Researcher: The target is a Fur family ferric uptake regulator from Chloroflexota.

Target sequence: MSWAENVLKDLSAHGHRVTAPRRAILDRIMQYSQPFSAEQLFRDLGGETGPIGRATIYRTVDLLVEDGWLSRVHWSATKETHAASEHAYVPVEQGHQHHMICRKCGTVISFEGCDIETLLGGLARRLNFKIEGHWLEVYGLCQVCQRAE

Starting minibinder sequence: MPKDLKEFEAEFIKKAEEFVEEVKKIKSLKALNEFYAEFEKWHGDRYEEMRAMIANSKELSEEEKREIAKHFLDLFEGYDDMFGAAFDENAAKQ

Computed backbone of the complex, before any changes:
């Protein structure tokens, strides 16, 4: 099943309405190959003259982050004038995922967080520290951009 | 929760409940669709206002901002679901 189909199934299972605007938002999100902002999503769905209101898009993005279907990332190289104060997002499968983001082209490589949790768990045991959370974003150059440098 | 956000919540609930009750009384599909659009605009405008109030608060820690944002997200989703259900029920009668 596609990411959008999985999200719709999960939203329905949690009692949320599955509306035509929400389906359109999910379908558009699947088309991004780079981190996207809520404002970019709004523009790509028609903006002020489009069929979906700005608030609907922002609220849907908030819901998807809360439910673990989007991961918020700090993608500074993709800022647009009005998006300079907004977070960027990447779609995730349900569960703990992290990303490597190419600082030049924005290509996103996702990986599961279980290996990171194992490493951090071992470190926490050695340091007698109780981990209550972490934030991990990895930035660098994809193979293509490495060759261009 | 700051007083301005408590006042915002109370006003939102009061008006959202008014929308839910009024949509049940509308007698034409044309008027129903127009009222749905009115609700969506009002609901969306209030969501944007709420986000700005939380983001601009100098009283809230970042953790408190997240907790309050989740509270309002649940509240806004709840009334969207209630209004939609009442709308769908009335629309089926037309």
């Amino acid at each position: 099943m596609s990411w959008a189909e999985n999200v719709l199934k999960d939203l329905s299972a949690h009692g949320h309405r599955v509306t035509a605007p929400r389906r359109a938002i999910l379908d558009r999100i699947m088309q991004y190959s780079q981190p996207f902002s809520a404002e970019q999503l709004f523009r790509d769905l028609g903006g002020e003259t489009g069929p979906i209101g700005r608030a609907t898009i922002y609220r849907t993005v908030d819901l998807l982050v809360e439910d673990g279907w989007l991961s918020r990332v700090h993608w500074s190289a993709t800022k647009e004038t009005h998006a300079a104060s907004e977070h960027a997002y990447v779609p995730v499968e349900q569960g703990h995922q992290h990303h490597m983001i190419c600082r030049k082209c924005g290509t996103v490589i996702s990986f599961e967080g279980c290996d990171i949790e194992t490493l951090l768990g071992g470190l926490a045991r050695r340091l007698n520290f109780k981990i209550e959370g972490h934030w991990l974003e990895v930035y660098g150059l994809c193979q293509v951009c490495q060759r261009a440098e | 929760m700051p007083k301005d956000l408590k006042e915002f919540e109370a006003e939102f609930i009061k008006k959202a409940e008014e929308f839910v009750e009024e949509v049940k009384k509308i007698k034409s599909l044309k008027a129903l669709n127009e009222f749905y659009a009115e609700f969506e605009k009002w609901h969306g405008d209030r969501y944007e206002e709420m986000r700005a109030m939380i983001a601009n608060s100098k009283e809230l820690s970042e953790e408190e901002k997240r907790e309050i944002a989740k509270h309002f997200l649940d509240l806004f989703e709840g009334y969207d679901d209630m209004f939609g259900a009442a709308f769908d029920e009335n629309a089926a009668k037309q």

Modeller: All the structures and binding outcomes here are computed estimates, and none has been measured.

Researcher: The first mutant combines D74Y and D88E in binder helix 3. Asp74 has no consistent contact with the target, while Asp88 forms a salt bridge with target Arg17. Is this mutant predicted to bind more strongly than the starting sequence?

Modeller: Yes, it is predicted to bind far more strongly, and it becomes the parent sequence. Tyr74 rests against target Leu63 and Glu66 and hydrogen-bonds to target Asp67, while Glu88 keeps the salt bridge. Nearby, binder Asp81 gains hydrogen bonds to target His16 and the Arg17 backbone. The tyrosine plausibly fills unused surface, but the swaps come together, so neither can take the credit alone.

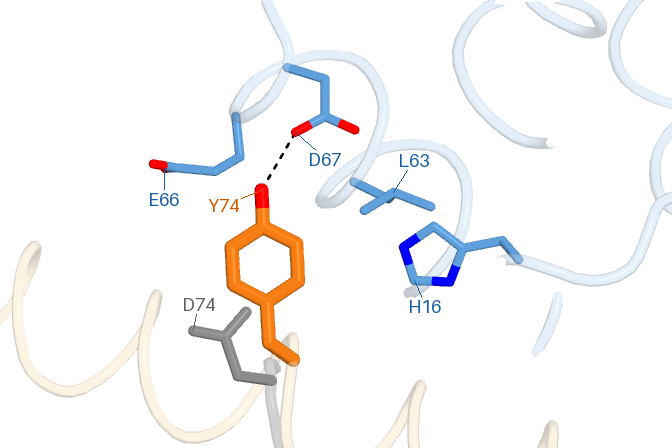
D74Y is shown with the old side chain in gray, the new one in orange, and target His16, Leu63, Glu66 and Asp67 in blue. These views use one predicted model apiece and draw its polar contacts as dashes; the text goes by what most predictions agree on, which may be fewer bonds.

Researcher: Consider V20I in binder helix 1, where Val20 makes no lasting target contact. Does it raise, lower or preserve binding?

Modeller: It preserves predicted binding, and the parent sequence stays. Ile20 also sits away from the target, which probably explains why an extra methyl group matters little.

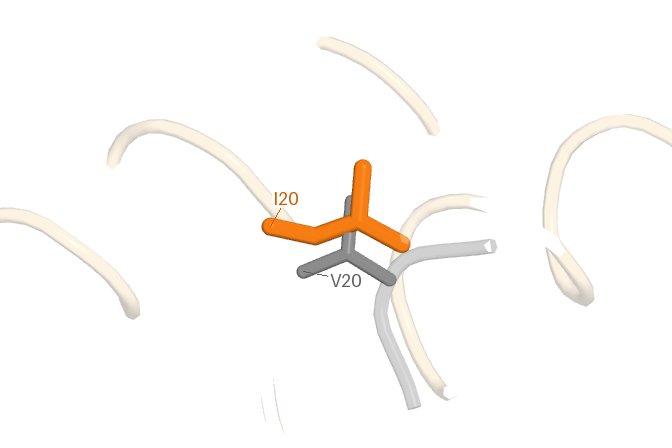
V20I is shown with no target residue near enough to draw.

Researcher: E88N replaces the binder's Glu88, which pairs with target Arg17. How does this mutant compare with the parent sequence in affinity?

Modeller: It falls far short in the predictions, so Glu88 stays. Asn88 finds no stable partner, and binder Asp81 loses its hydrogen bond to the backbone of target Arg17. A shorter, neutral side chain seems unable to hold that target loop in this parent sequence.

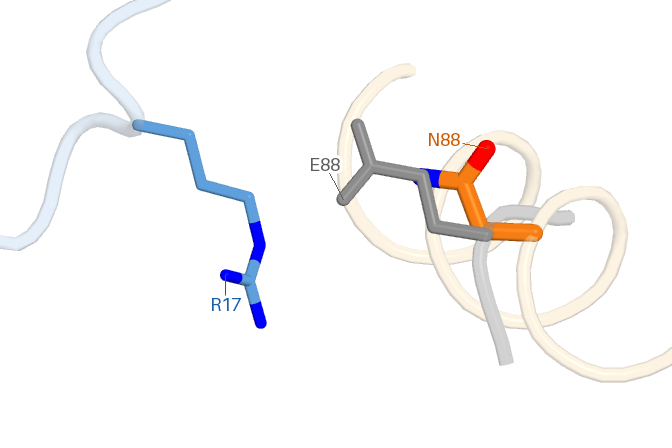
E88N is shown beside target Arg17.

Researcher: In binder helix 2, Glu48 only grazes target Arg54. Would one anticipate E48L to bind less well than the parent sequence?

Modeller: No, better binding is predicted, and E48L joins the parent sequence. Leu48 nestles against target Arg54, Ala55 and Tyr58, and binder Arg51 gains contact with that same tyrosine. The target's alanine, aromatic ring and arginine stem offer a largely nonpolar patch, which likely suits leucine better than a carboxylate.

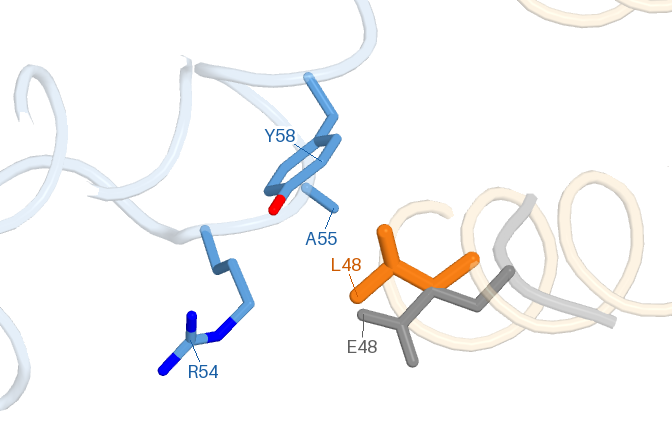
E48L is shown with target Arg54, Ala55 and Tyr58.

Researcher: Take R51E with D80G. Binder Arg51, in helix 2, lies against target Tyr58 and forms a salt bridge with target Asp62. Binder Asp80, in helix 3, pairs with target Arg17 and Arg59. Is it true, as my colleague thinks, that this mutant binds more poorly?

Modeller: Yes, predicted binding is far weaker, and neither swap is kept. Glu51 puts a negative charge beside target Asp62, and Gly80 scarcely reaches target Arg17. Repulsion, lost salt bridges and glycine's tendency to loosen a helix could all contribute.

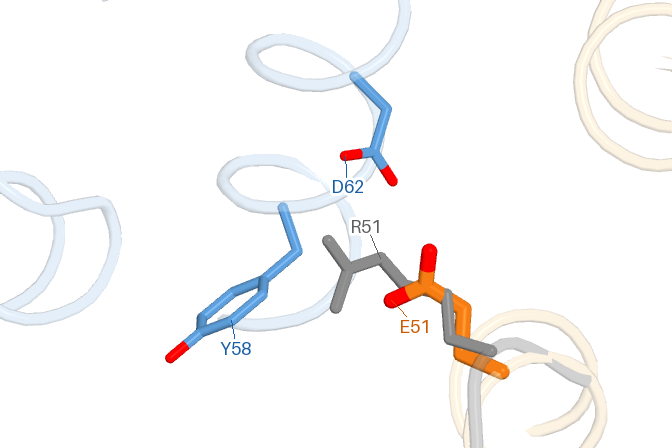
R51E is shown with target Tyr58 and Asp62.

Researcher: Glu77, in binder helix 3, rests against and hydrogen-bonds to target His16, and forms salt bridges with target Arg22 and Arg59. Is E77D predicted to bind more strongly?

Modeller: No, it is predicted to bind more weakly, so Glu77 stays. Asp77 keeps the hydrogen bond and salt bridges but loses the packing against target His16, and binder Asp80 loses its bridge to target Arg17. Since the charge is unchanged, glutamate's extra length appears to matter.

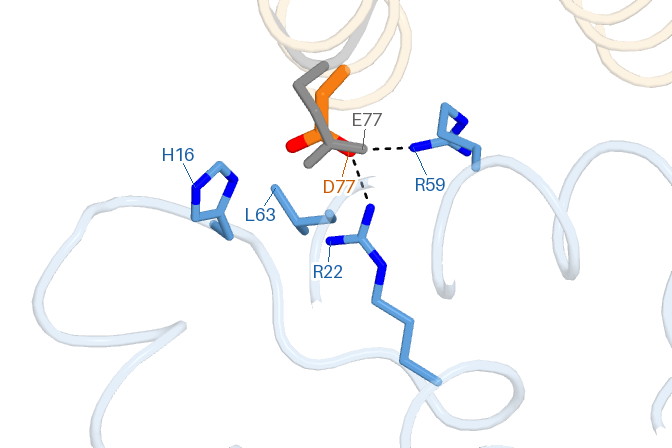
E77D is shown with target His16, Arg22, Arg59 and Leu63.

Researcher: Consider L48F, at the binder leucine that covers target Arg54, Ala55 and Tyr58. Does it raise, lower or preserve binding?

Modeller: It preserves modelled binding, and Leu48 is retained. Phe48 covers the same residues, though some contacts elsewhere drop away, including that of binder Arg51 with target Tyr58. The patch seems to accept a larger hydrophobic group without rewarding it.

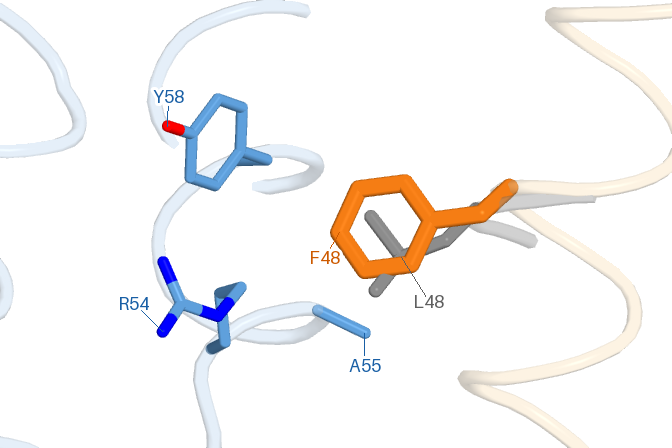
L48F is shown with target Arg54, Ala55 and Tyr58.

Researcher: Now Y47D comes with E77Q. Tyr47, in binder helix 2, leans on target Arg59 and hydrogen-bonds to target Asp62, while binder Glu77 engages target His16, Arg22 and Arg59. How does the affinity compare with that of the parent sequence?

Modeller: Its computed affinity falls short, so both swaps are dropped. Asp47 touches target Ala55 and forms a salt bridge with target Arg59, but the bond to target Asp62 is gone. Gln77 hydrogen-bonds to target Arg22 and Arg59 in place of salt bridges. The new charge pair apparently cannot offset the combined losses.

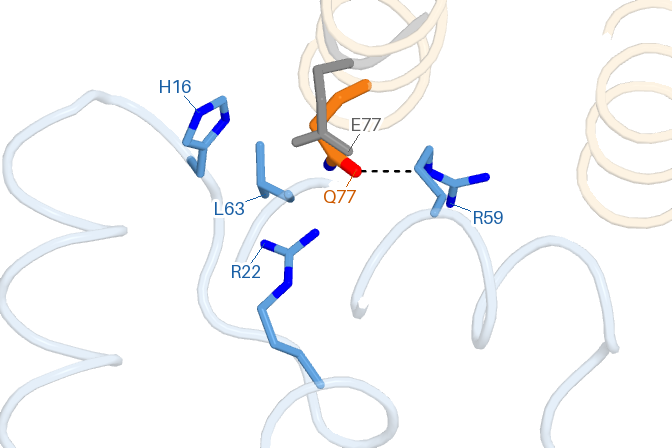
E77Q is shown with target His16, Arg22, Arg59 and Leu63.

Researcher: Phe76, in binder helix 3, just brushes target Arg59. Would one anticipate F76H to bind less well?

Modeller: No, comparable binding is expected, and the parent sequence is unchanged. His76 brushes the same arginine, although binder His43 loses its contact there. Position 76 is probably too peripheral for this change of ring to matter.

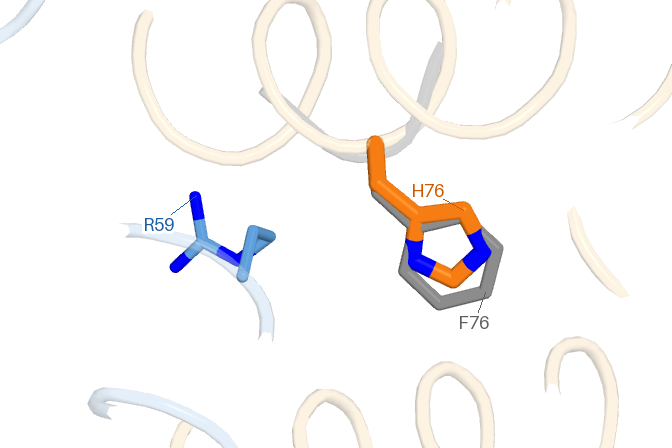
F76H is shown beside target Arg59.

Researcher: R51Y and E88I replace binder Arg51, which meets target Tyr58 and Asp62, and binder Glu88, which now only skims target Arg17. My colleague thinks this mutant binds more poorly. Is that so?

Modeller: Yes, predicted binding is weaker, and neither swap carries forward. Tyr51 still lies against target Tyr58 but cannot form the salt bridge to target Asp62, and Ile88 has no persistent contact. The missing bridge is a plausible cause, though the swap at 88 may share the cost.

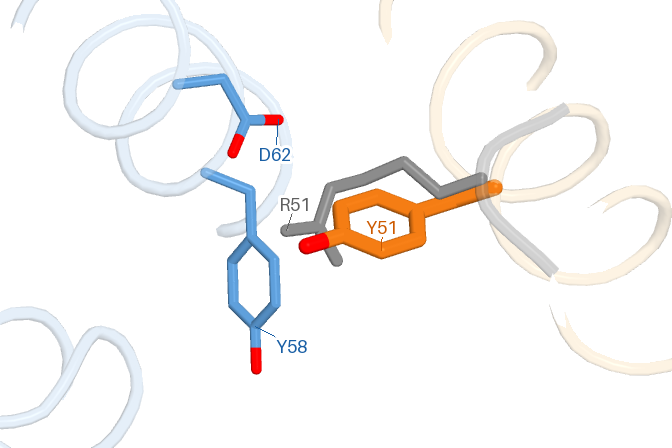
R51Y is shown with target Tyr58 and Asp62.

Researcher: What happens to binding if we go with R51K alone, changing that same partner of target Tyr58 and Asp62?

Modeller: Predicted binding is roughly unchanged, so Arg51 stays. Lys51 keeps the salt bridge to target Asp62 while giving up the packing against target Tyr58. This suggests that positive charge matters more here than contact with the ring.

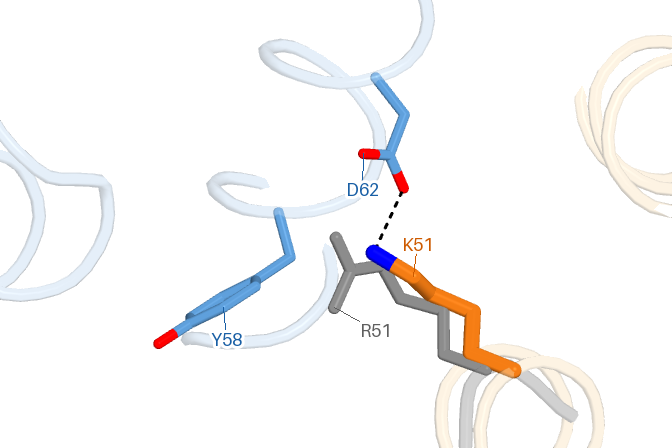
R51K is shown with target Tyr58 and Asp62.

Researcher: Binder Tyr47 contacts target Arg59 and Asp62, and its neighbour Leu48 covers target Arg54, Ala55 and Tyr58. Is Y47Q with L48M predicted to bind more strongly?

Modeller: No, the prediction is weaker binding, and the parent sequence stands. Gln47 touches target Ala55 and Arg59 but lacks the hydrogen bond to target Asp62. Met48 keeps target Arg54 and Ala55 but misses Tyr58. Either loss could loosen the fit of helix 2, and this mutant cannot separate them.

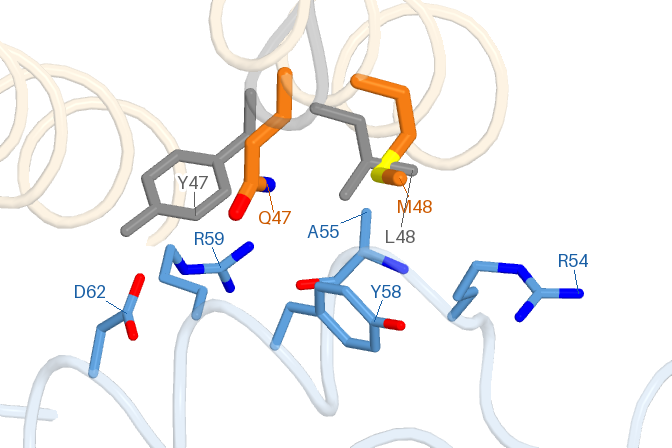
Y47Q and L48M are shown with target Arg54, Ala55, Tyr58, Arg59 and Asp62.

Researcher: Consider R51F with K70R. Binder Arg51 holds target Tyr58 and Asp62, while Lys70, in binder helix 3, lies along target Glu66 and pairs with its charge. Does the combination raise, lower or preserve binding?

Modeller: It lowers predicted binding sharply and is set aside. Arg70 reproduces the lysine's contacts, whereas Phe51 has no settled contact, and binder Leu48 slips off target Tyr58. That points toward position 51 as the likelier cause, though neither swap is seen alone.

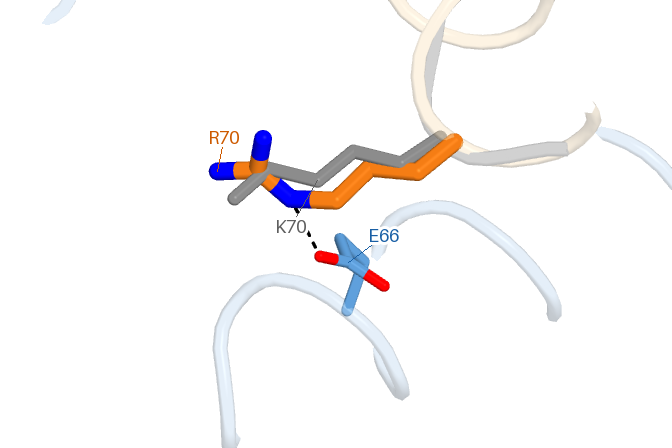
K70R is shown beside target Glu66.

Researcher: R51H with E77R changes both the binder arginine facing target Tyr58 and Asp62 and the binder glutamate facing target His16, Arg22 and Arg59. How does this mutant compare with the parent sequence?

Modeller: Its modelled affinity falls far short, so neither swap stays. His51 hardly reaches target Asp62. Arg77 rests against target His16 and Leu63 and pairs with target Asp67, but the bridges from this position to the target arginines vanish. Disrupting the original charge pairs on both helices probably outweighs the new pairing.

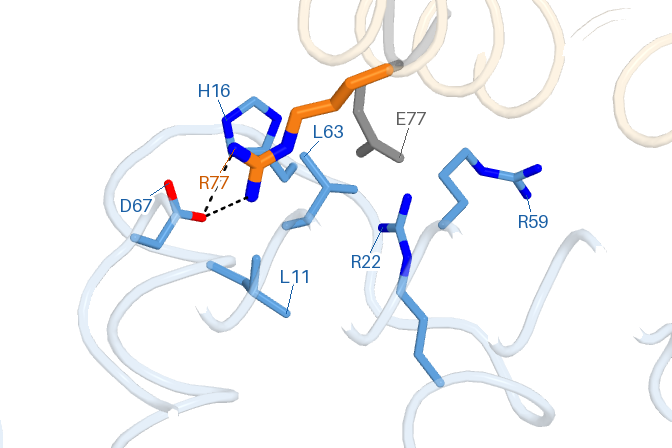
E77R is shown with target Leu11, His16, Arg22, Arg59, Leu63 and Asp67.

Researcher: Gly84, in binder helix 3, has only glancing contact with target Arg17. Would one anticipate G84E to bind less well?

Modeller: No, comparable binding is predicted, and Gly84 remains. Glu84 settles against target Arg17, but binder Asp80 loses its salt bridges to target Arg17 and Arg59. The gain and the losses may roughly cancel.

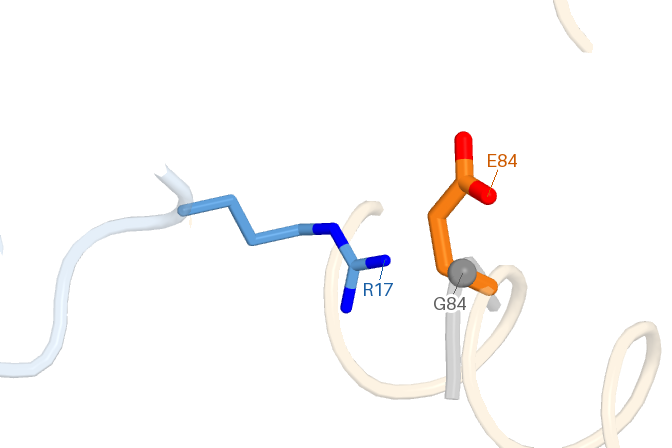
G84E is shown beside target Arg17.

Researcher: E77S alone replaces the binder glutamate that engages target His16, Arg22 and Arg59. Is it true, as my colleague thinks, that it binds more poorly?

Modeller: Yes, it is predicted to bind far more poorly, so Glu77 stays. Ser77 merely grazes target Arg59, with the salt bridges and hydrogen bond gone. Serine has neither the charge nor the reach, which likely explains why it costs more than aspartate does.

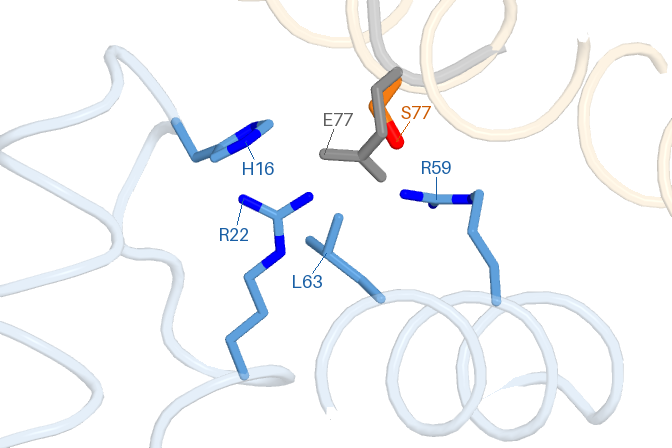
E77S is shown with target His16, Arg22, Arg59 and Leu63.

Researcher: What happens to binding if we go with L48R, where the binder's leucine sits against target Arg54, Ala55 and Tyr58?

Modeller: Computed binding gets much weaker, and Leu48 is kept. Arg48 makes no sustained contact, and binder Arg51 loses its packing against target Tyr58. A charged group probably suits this nonpolar patch poorly, and a positive one may also be repelled by target Arg54.

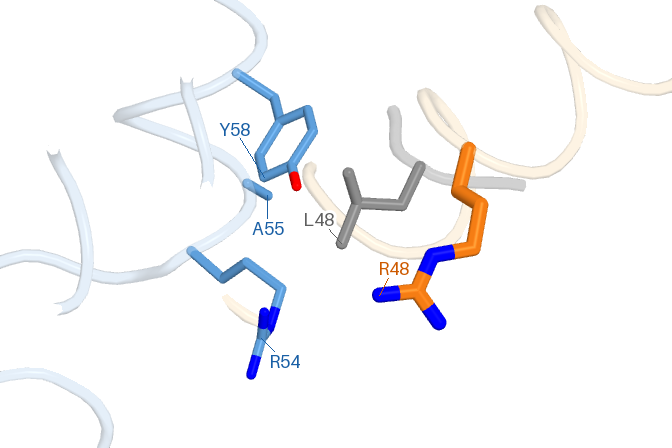
L48R is shown with target Arg54, Ala55 and Tyr58.

Researcher: Asp81, in binder helix 3, rests against target Arg17. Is D81A predicted to bind more strongly?

Modeller: Yes, stronger binding is predicted, and D81A enters the parent sequence. Ala81 only skims target Gly15 and Arg17, but binder helix 2 gains contacts: Tyr36 lies against and hydrogen-bonds to target Arg17, and Glu40 forms a salt bridge with it. The benefit seems indirect, with the smaller side chain perhaps freeing that arginine to meet other partners.

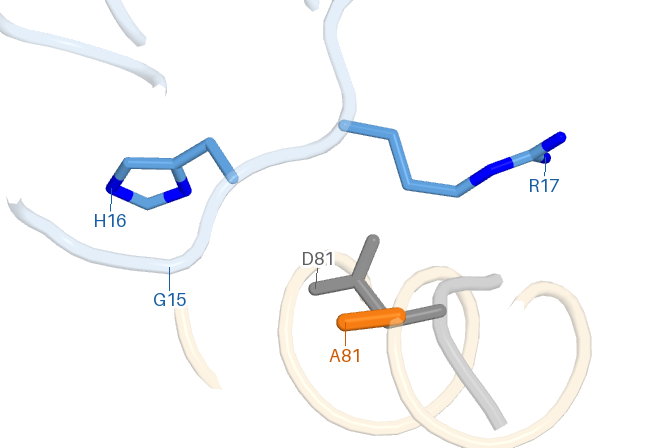
D81A is shown with target Gly15, His16 and Arg17.

Researcher: Which sequence ranks best overall?

Modeller: The one carrying E48L, D74Y, D81A and D88E. It is predicted to bind far better than the starting sequence, and its interface is modelled with confidence.

Final sequence: MPKDLKEFEAEFIKKAEEFVEEVKKIKSLKALNEFYAEFEKWHGDRYLEMRAMIANSKELSEEEKREIAKHFLYLFEGYDAMFGAAFEENAAKQ

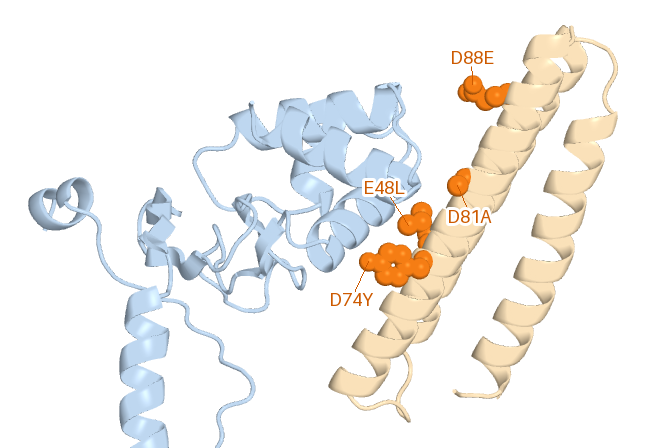
The whole final complex is shown with the target in pale blue, the binder in pale orange, and the side chains that differ from the start as orange spheres.

Researcher: What does this target want from a binder?

Modeller: The predictions favor matched charges with hydrophobic packing beside them. Binder position 77 does best with glutamate, which has the charge and length to engage target His16, Arg22 and Arg59. Position 51 calls for arginine or lysine opposite target Asp62, and position 48 for leucine or phenylalanine over target Arg54, Ala55 and Tyr58.

Binder tyrosines at 47 and 74 add packing and hydrogen bonds to target Asp62 and Asp67, respectively, although the evidence for each comes from paired swaps. Around target Arg17, alanine is favored over aspartate at binder position 81, leaving binder Tyr36, Glu40 and Asp80 to hold the arginine. Binder Glu88 is worth keeping, given the predicted cost of asparagine there, even though it is not among the main contacts of the final interface.

The predictions argue against shortening Glu77 or removing its negative charge, putting a charge at 48, or giving up the positive charge at 51, though that last case appears only alongside other swaps. The swaps at the binder's more remote or peripheral positions 20, 76 and 84 offer no predicted gain.